# Side-chain swaps in a nanobody against a Mycobacteriales nucleotidyltransferase family protein

The target, a nucleotidyltransferase family protein from Mycobacteriales: SVRAGLAEADRMRADYAVLHVIDTPDVGPAVVARVLGRAVSSGSGLARAYFGDRPGHPVVIARRHWPALLKRLSGDRGAGDYLRDRPDVENVECGDLAGGQDIDEP

The starting nanobody, numbered sequentially like the target: QVQLQESGGGLVQPGGSLRLSCAASGDIRSFELMGWYRQSPGKQRELVATISSGGITIHVYSVKGRFTISRENAKNAWYLQMNSLKPEDTGVYYCHALDSGGFLSWGQGTQVTVSS

Predicted structure:
């Protein structure tokens, strides 16, 4: 679960968490690299993959956000819901990467 | 858990070459991504190149054709061969690893300076 994963990341002193869902075959290493890179380069430390108009995974969340995320995760809400209304999330278009192609990044 | 140790940085003239190395304390075949970021003066840390567990390489456009990422599983290490260096390549280079659980680890950084 997201809660368990963040607890483990905290014990290991990770600075970012990359959150996947099981059974997302369109998420290859180029997608993960792009979304992570955008989160690291952003002021917010928050990024999520988009495939056209559809938000998806991975979601990348810097450590400084984890306490607020955990507070919002009560019930059945996921990390995507946490990010939905925030204006500072990097929304990273990844439709061109479905298939694991090499990245030319700007 | 994972410890990363960089080497190979230094001062070089434009057009020169350097080879950065990153040694990991764990089995790099379990990493989802391993690679390099850099931070130039006055800028945010940015991706340079990364390689997946399956061998897919990703280079940013500004270094494609000049930098080559590679790995040596037997040595738990990966490398960045930097050729045709330009002044804009100056910065602190950090190796990074993303493990299978989604945890990002950084090295301490090594300075690369390209100046005449």
């Amino acid at each position: 679960s997201v809660r368990a994963g963040l607890a483990e990341a905290d014990r290991m002193r990770a600075d970012y968490a990359v959150l996947h869902v099981i059974d997302t075959p369109d998420v290859g290493p180029a997608v993960v690299a792009r979304v992570l890179g955008r989160a690291v380069s952003s002021g917010s430390g928050l990024a999520r993959a988009y495939f056209g108009d559809r938000p998806g995974h991975p979601v990348v969340i810097a450590r400084r956000h984890w306490p607020a995320l955990l507070k919002r995760l009560s019930g059945d809400r996921g990390a995507g819901d946490y990010l939905r209304d925030r204006p500072d999330v990097e929304n990273v278009e990844c439709g061109d990467l479905a298939g694991g192609q090499d990245i030319d990044e700007p | 858990q994972v410890q990363l140790q960089e080497s190979g940085g230094g001062l070089v003239q434009p057009g020169g070459s350097l080879r950065l190395s990153c040694a990991a304390s764990g089995d790099i075949r379990s990493f989802e991504l391993m690679g390099w970021y850099r931070q130039s003066p006055g800028k945010q840390r940015e991706l340079v190149a990364t390689i997946s567990s399956g061998g897919i390489t990703i280079h940013v456009y500004s270094v494609k054709g000049r930098f080559t990422i590679s790995r040596e599983n037997a040595k738990n290490a990966w490398y960045l061969q930097m050729n045709s260096l330009k002044p804009e390549d100056t910065g602190v280079y950090y190796c990074h690893a993303l493990d299978s659980g989604g945890f990002l680890s950084w090295g301490q950084g090594t300075q690369v300076t390209v100046s005449s």

All structures and effects on binding described here are computed predictions that no experiment has tested.

## Step 1: Ile58Met

The binder's Ile58, in CDR2, rests on target Pro29 and Ala30. What happens with a longer, more flexible methionine?

The variant ranks about level with the starting design, which remains the reference for comparison. Met58 reaches target Ala33 instead, and binder Arg45 loses a backbone hydrogen bond to target Ser41. One nonpolar contact seems to replace another without net gain.

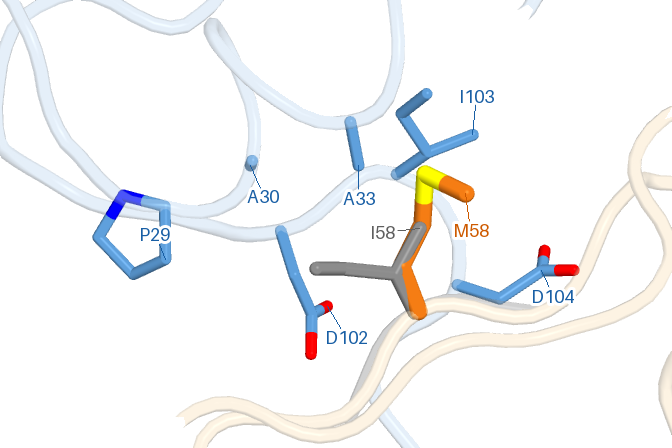
Ile58Met near target Pro29, Ala30 and Ala33, with the old side chain gray, the new one orange and target residues blue. Only one of the repeated predictions is pictured each time, with dashes for its possible hydrogen bonds; the text counts only contacts that most of the models share.

## Step 2: Glu32Tyr

In CDR1, the binder's Glu32 hydrogen-bonds to target His20. How does an aromatic ring compare with this acid?

It scores far above the reference and is carried forward. Tyr32 gives up the hydrogen bond and lies against target Val21, Pro29 and Val32, while binder Gln1 leaves target Met12. A broad ring probably covers this nonpolar patch better than a charged group can.

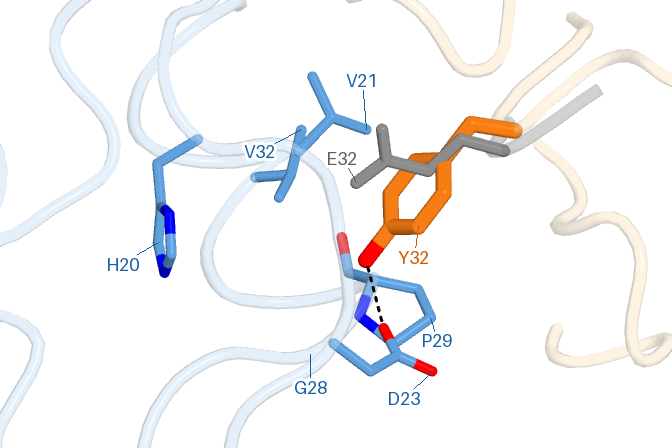
Glu32Tyr beside target His20, Val21, Pro29 and Val32.

## Step 3: Leu33Ile, Ser52Ala, Ile56Val and Ser100Asp

The binder's Leu33 contacts target Val32 and Ala33, its Ser52 and Ile56 meet target Pro29, and its Ser100 grazes target Val21. What do three conservative swaps and an added acid do?

The design ranks far worse, with no reliable binding pose, so the reference stays. Trimming two side chains around target Pro29 may loosen the fit, but no swap is tested separately.

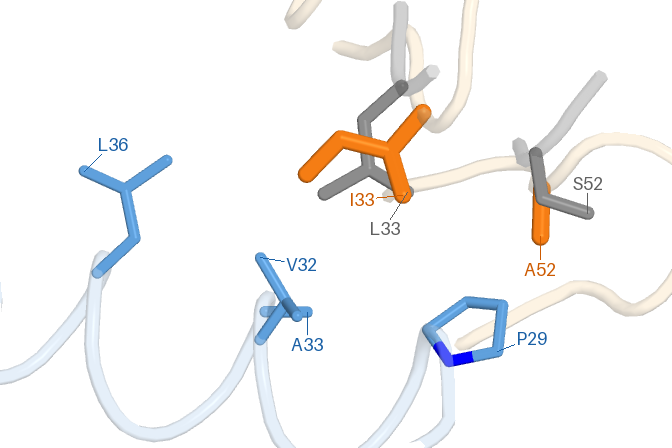
Leu33Ile and Ser52Ala near target Pro29, Val32 and Ala33.

## Step 4: Ser105Lys

The binder's Ser105, in CDR3, has no lasting contact with the target. Does a long, positively charged lysine change the ranking?

It scores about even with the reference and is not kept. Lys105 hydrogen-bonds to the backbone of target Met12, but such a bond may do little more than replace one with water.

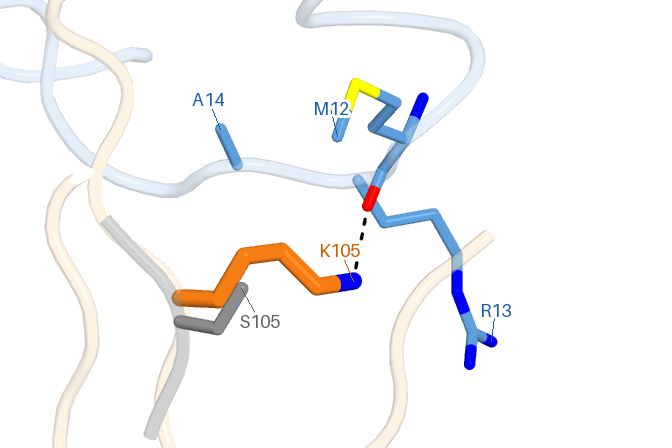
Ser105Lys beside target Met12, Arg13 and Ala14.

## Step 5: Thr50Ile, Ile58Trp, Leu98Ile and Gly102Tyr

The binder's Thr50 brushes target Ala33, and its Ile58 meets target Ala30. In CDR3, Leu98 leans on target Val18, while Gly102 hydrogen-bonds to that valine, backbone to backbone. How does a bulkier set fare?

It scores far below the reference and is dropped. The model cannot place it with confidence. Two new rings could crowd the interface, though the cause cannot be assigned to one swap.

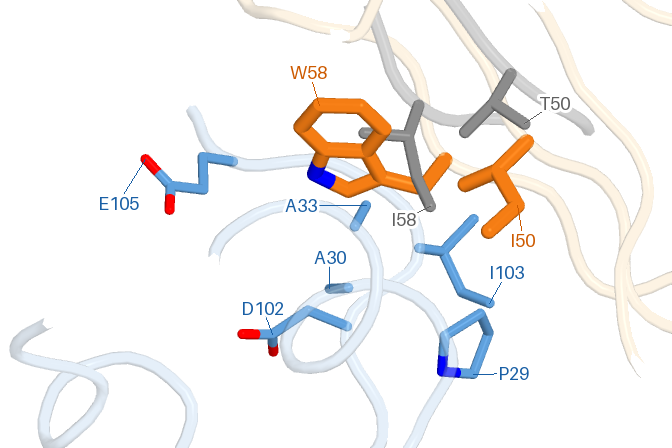
Ile58Trp and Thr50Ile near target Pro29, Ala30 and Ala33.

## Step 6: Ser52Lys and Gly102Phe

The binder's Ser52 sits against target Pro29, and its Gly102 pairs with the backbone of target Val18. What follows when both small residues grow?

This pair ranks far worse and is discarded, with no dependable pose. Lysine brings charge toward a nonpolar proline, and phenylalanine may obstruct the close backbone approach that glycine allows. Either could be responsible.

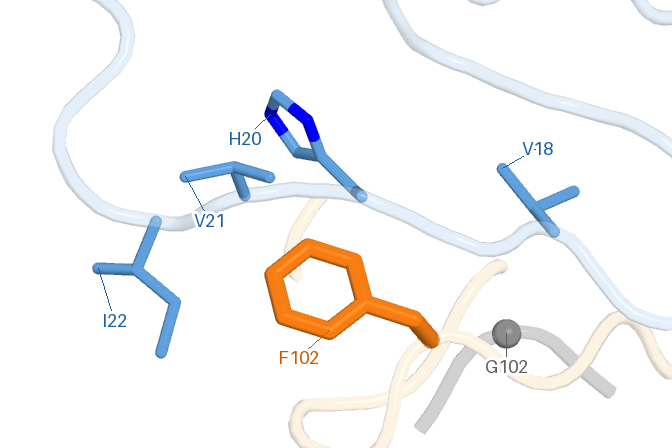
Gly102Phe near target Val18, His20 and Val21.

## Step 7: Tyr32Asn, Leu33Trp, Ser100Thr and Leu104Phe

The binder's Tyr32 and Leu33 together cover target Val21, Pro29, Val32 and Ala33, and its Ser100 skims target Val21. Its Leu104 contacts target Tyr16 and Leu36 and forms backbone hydrogen bonds with target Asp15 and Tyr16. What comes of redistributing the aromatic rings?

The variant scores far below the reference, which stands. Its pose is uncertain. Losing the tyrosine is a plausible cause, but the other swaps may contribute.

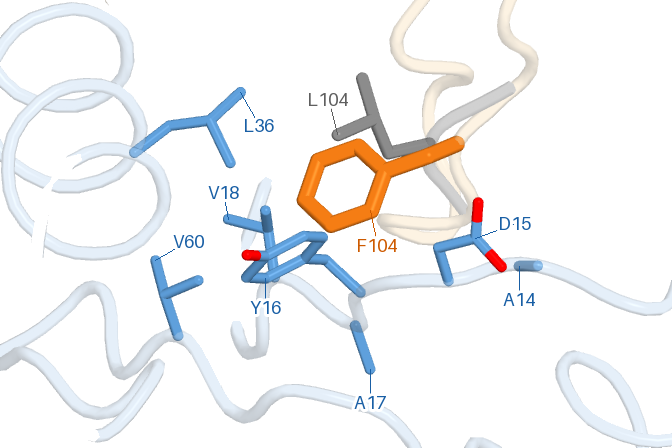
Leu104Phe near target Tyr16, Val18 and Leu36, with the variant laid onto the earlier design's pose.

## Step 8: Phe103Leu and Leu104Phe

The binder's Phe103 touches target Gly5, Ala9 and Ala14, and its Leu104 lies on target Tyr16 and Leu36. What if these CDR3 neighbors trade side chains?

The ranking is essentially unchanged, and the reference stays. Leu103 meets target Glu8, Ala9, Met12 and Ala14, while Phe104 preserves the leucine's contacts. Binder Trp106 gains a backbone hydrogen bond to target Asp15 and packing with target Tyr16. Both sites seem to accept either hydrophobic residue.

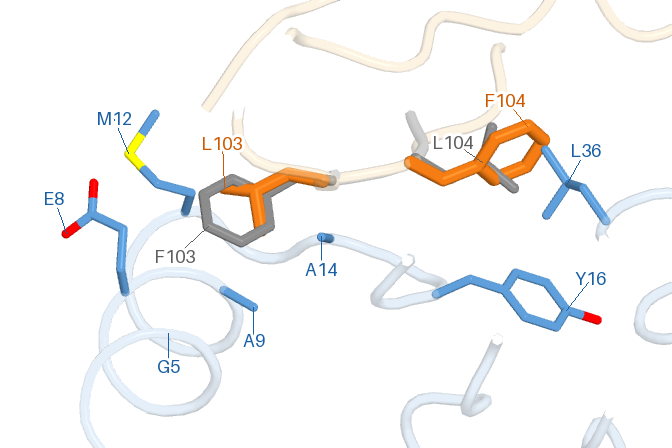
Phe103Leu and Leu104Phe among target Ala9, Met12, Tyr16 and Leu36.

## Step 9: Tyr32Trp and Gly101Ala

The binder's Tyr32 covers target Val21, Pro29 and Val32, while its Gly101 lightly touches target Val18 and Val21. How does enlarging each work out?

The result ranks far worse and is set aside. Trp32 contacts target Ile22 and Val32 but misses Val21 and Pro29. Ala101 has no stable contact, and binder Leu33 loses target Ala33. The larger ring may fit poorly, or the added methyl may disturb CDR3.

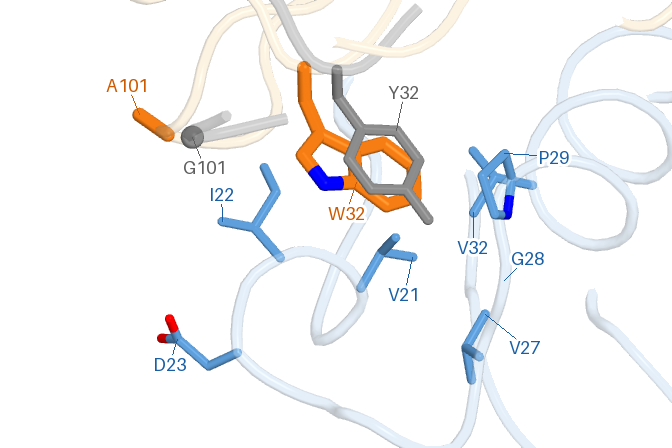
Tyr32Trp and Gly101Ala near target Val21, Ile22, Pro29 and Val32.

## Step 10: Leu104Phe and Ser105Lys

The binder's Leu104 lies along the target strand at Asp15 and Tyr16 and touches target Leu36, while its Ser105 has no regular partner. How do these two familiar swaps behave together?

They score above the reference, and both are carried forward. Phe104 retains the backbone bonds and packing, Lys105 rests on target Ala14, and binder Gln1 returns to target Met12. Binder Trp106 gains the same contacts with target Asp15 and Tyr16 as in step 8, suggesting that Phe104 helps seat it. Neither swap improved the ranking in its earlier setting, so the benefit may need both.

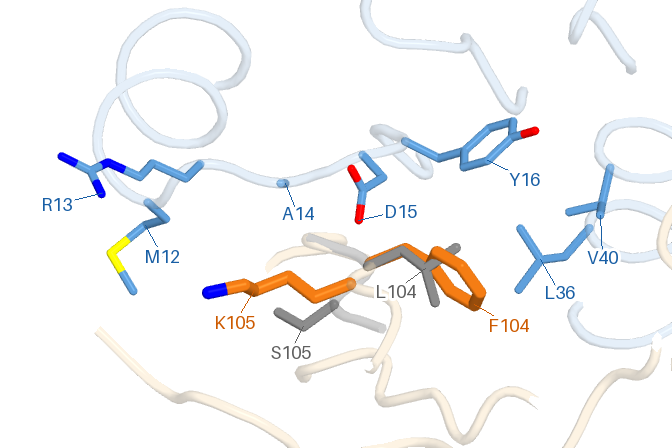
Leu104Phe and Ser105Lys near target Ala14, Asp15, Tyr16 and Leu36.

## Step 11: Tyr32Ser

The binder's Tyr32 now touches target Val21, Ile22, Pro29 and Val32. What happens with a hydroxyl but no ring?

The design scores far below the reference, so tyrosine stays. Ser32 holds no consistent contact. Binder Phe103 picks up target Gly5, and binder Gln1 loses target Met12. Serine is probably too short to reach the nonpolar patch.

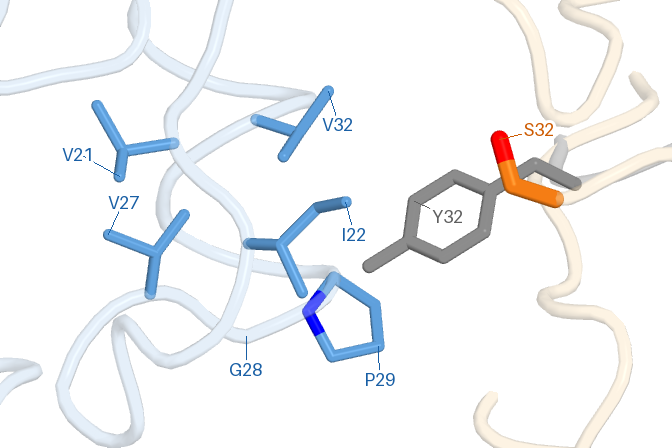
Tyr32Ser near target Val21, Ile22, Pro29 and Val32.

## Step 12: Tyr32Ile

The binder's Tyr32 again starts out across target Val21, Ile22, Pro29 and Val32. How does a branched hydrophobic side chain compare?

It ranks far worse, and the reference holds. Ile32 reaches only target Ile22, although binder Leu33 adds target Pro29. Hydrophobicity alone appears insufficient; tyrosine's length and flat shape probably matter.

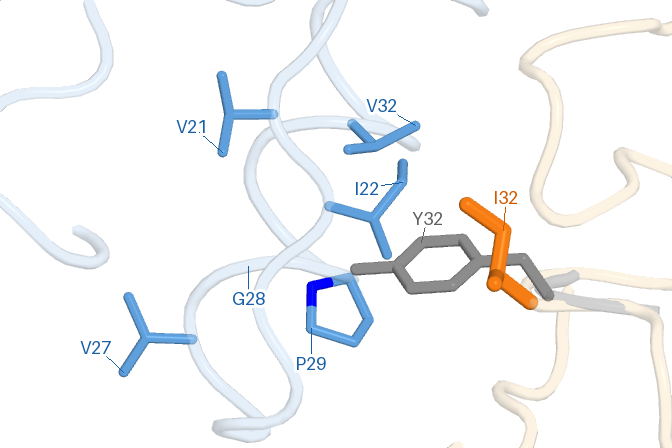
Tyr32Ile beside target Val21, Ile22, Pro29 and Val32.

## Step 13: Met34Asp, Asp99Ser, Ser100Arg and Phe103Leu

The binder's Met34 has no regular target contact. Its Asp99 grazes target Val21, its Ser100 skims target Val21 and Ile22, and its Phe103 lies on target Glu8, Ala9 and Met12. What does this rearrangement of charge and bulk bring?

The combination ranks better and becomes the reference. Arg100 settles against target Ile22, and Leu103 keeps the phenylalanine's partners. Asp34 and Ser99 leave their contacts unchanged, while binder Tyr32 loses target Pro29. Arginine's long carbon stem may add useful packing, but the gain belongs to the group.

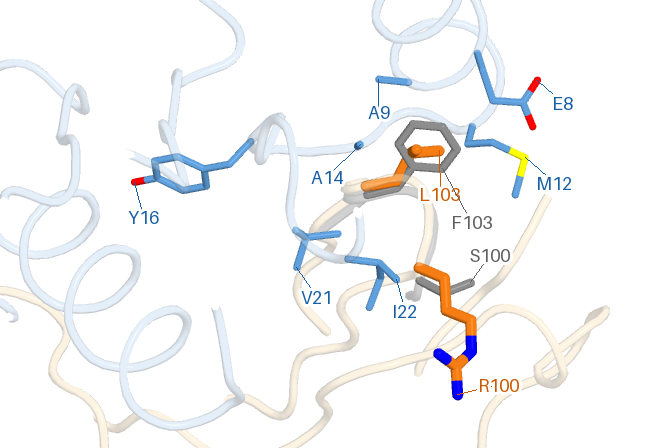
Phe103Leu and Ser100Arg near target Glu8, Ala9, Met12 and Ile22.

## Step 14: Phe104Leu and Lys105Ser

The binder's Phe104 bonds to the backbone of target Asp15 and Tyr16, and its Lys105 brushes target Met12, Arg13 and Asp15. What does restoring the original residues do?

The reversal scores far below the reference and is not kept. Leu104 still packs against target Tyr16 and Leu36 but loses the Asp15 bond, and Ser105 has no lasting contact. Binder Trp106 loses its step 10 gains. New contacts from binder Arg45 and Ile58 apparently cannot offset this looser pairing along the target strand.

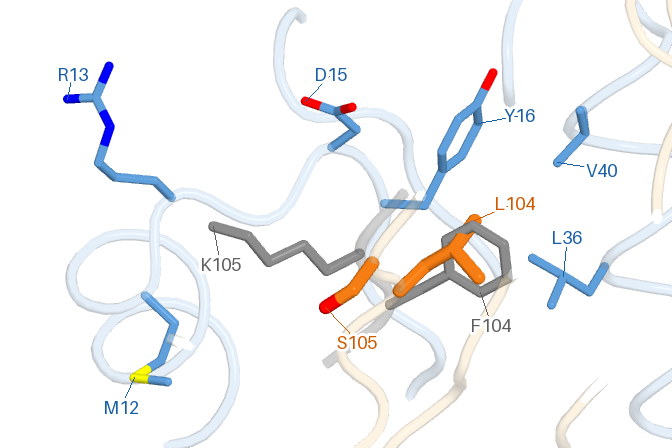
Phe104Leu and Lys105Ser near target Met12, Asp15, Tyr16 and Leu36.

## Step 15: Ser99Lys and Gly102Asp

The binder's Ser99 just reaches target Val21, and its Gly102 shares a backbone bond with target Val18. How do charged residues fare here?

They rank far worse and are dropped, with no trustworthy pose. Charges beside valines may be costly to bury, and replacing glycine may strain the loop. The two effects cannot be separated.

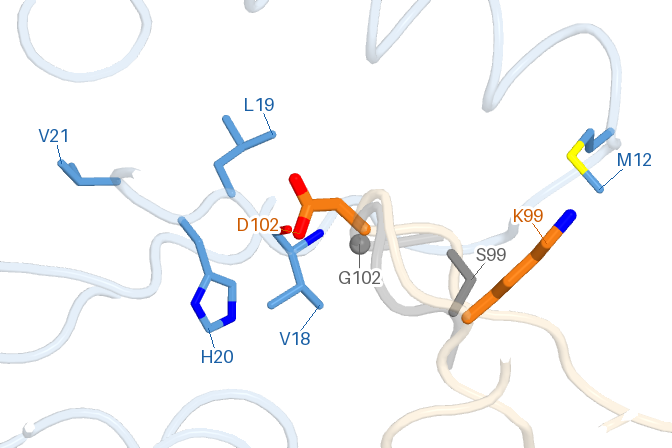
Gly102Asp and Ser99Lys near target Val18, His20 and Val21.

## Step 16: Leu98His

The binder's Leu98 presses against target Val18. What difference does a polar ring make?

This single swap scores far below the reference, so leucine stays. No convincing pose emerges. Histidine's nitrogens need hydrogen-bond partners that a valine side chain cannot supply, which may explain the mismatch.

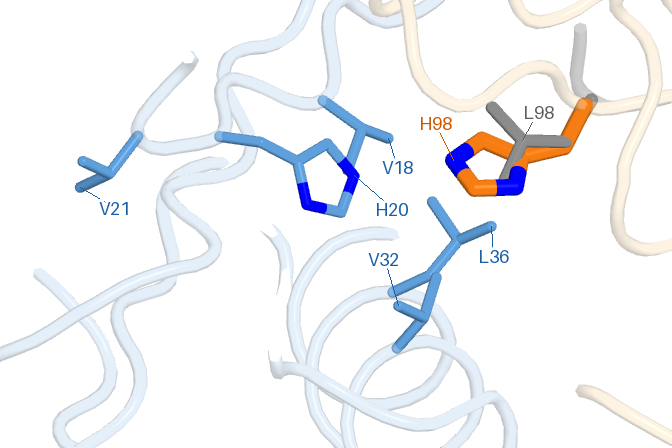
Leu98His near target Val18, Val32 and Leu36.

## Step 17: Ser30Pro, Arg100Pro, Gly102Ile and Leu103Phe

The binder's Ser30 has no regular target contact. Its Arg100 meets target Ile22, its Gly102 bonds to target Val18, and its Leu103 covers target Glu8, Ala9 and Met12. What happens with stiffer, more hydrophobic loops?

The design ranks far worse, leaving the reference in place. Ile102 touches target Gly5 and Ala9 but loses the Val18 backbone bond, and Phe103 shifts to target Met12 and Ala14. Pro100 only grazes target Ile22, Pro30 gains no partner, and binder Tyr32 loses target Val21. Together these changes suggest a displaced CDR3.

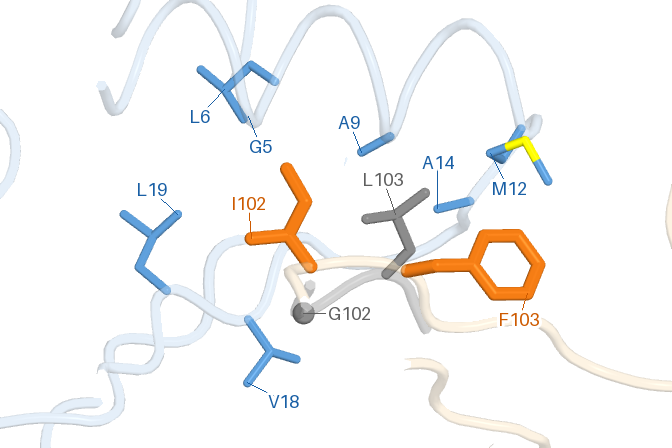
Gly102Ile and Leu103Phe near target Gly5, Ala9, Met12 and Val18.

## Step 18: Ile58Asn and Leu98Ile

The binder's Ile58 rests on target Pro29 and Ala30, and its Leu98 on target Val18. How do a polar replacement and a change of branching combine?

The pair scores far below the reference and is discarded, without a reliable pose. Asparagine may suit the nonpolar surface poorly, or isoleucine may have the wrong shape for target Val18.

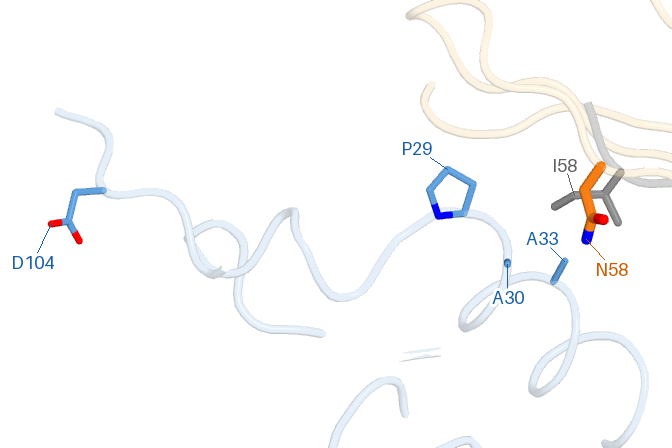
Ile58Asn near target Pro29, Ala30 and Ala33.

## Step 19: Arg100Leu and Phe104Val

The binder's Arg100 touches target Ile22, while its Phe104 lies against target Tyr16 and Leu36. What results from smaller aliphatic side chains at both?

The variant ranks far worse, and the reference is retained. Leu100 has no steady partner. Val104 keeps the same packing partners and backbone bonds, but binder Trp106 loses its bond to target Asp15, while binder Tyr32 regains target Pro29. Shorter reach at 100 and less bulk at 104 could both contribute.

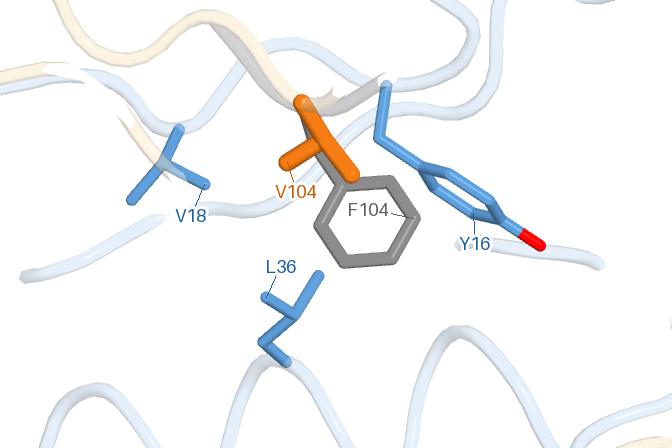
Phe104Val beside target Tyr16, Val18 and Leu36.

## What the target asks of a binder

The best design overall comes from step 13 and ranks far better than the start, with a confidently predicted interface. It carries Glu32Tyr, Met34Asp, Asp99Ser, Ser100Arg, Phe103Leu, Leu104Phe and Ser105Lys.

Its sequence: QVQLQESGGGLVQPGGSLRLSCAASGDIRSFYLDGWYRQSPGKQRELVATISSGGITIHVYSVKGRFTISRENAKNAWYLQMNSLKPEDTGVYYCHALSRGGLFKWGQGTQVTVSS

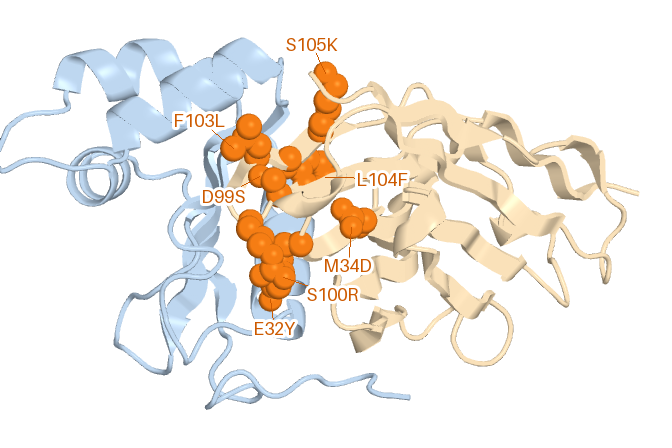
The whole final complex, with the target pale blue, the binder pale orange and side chains that differ from the start as orange spheres.

The predictions favor a binder that pairs its backbone with the target strand from Asp15 to Val18, through Gly102, Phe104 and Trp106, and covers the neighboring nonpolar surfaces. Binder position 104 does best as phenylalanine with Lys105 beside it. Position 103 accepts leucine or phenylalanine against the target helix, and Leu98 suits target Val18. Arg100 reaches target Ile22, though its individual benefit is unresolved.

Tyrosine at binder position 32, against target Val21 and Ile22, is the clearest single gain. Binder Leu33, Ser52, Ile56 and Ile58 surround target Pro29, with methionine tolerated at 58. In the framework, Tyr37, Gln44 and Arg45 meet the target helix at Gly37, Val40 and Ser41, and Lys64 forms a salt bridge with target Asp104; these positions were never varied.

The predictions argue against small or branched residues at binder position 32, histidine at 98, and shrinking 104. They also favor keeping Gly102, since every design that replaces it ranks far worse, although each carries other swaps too.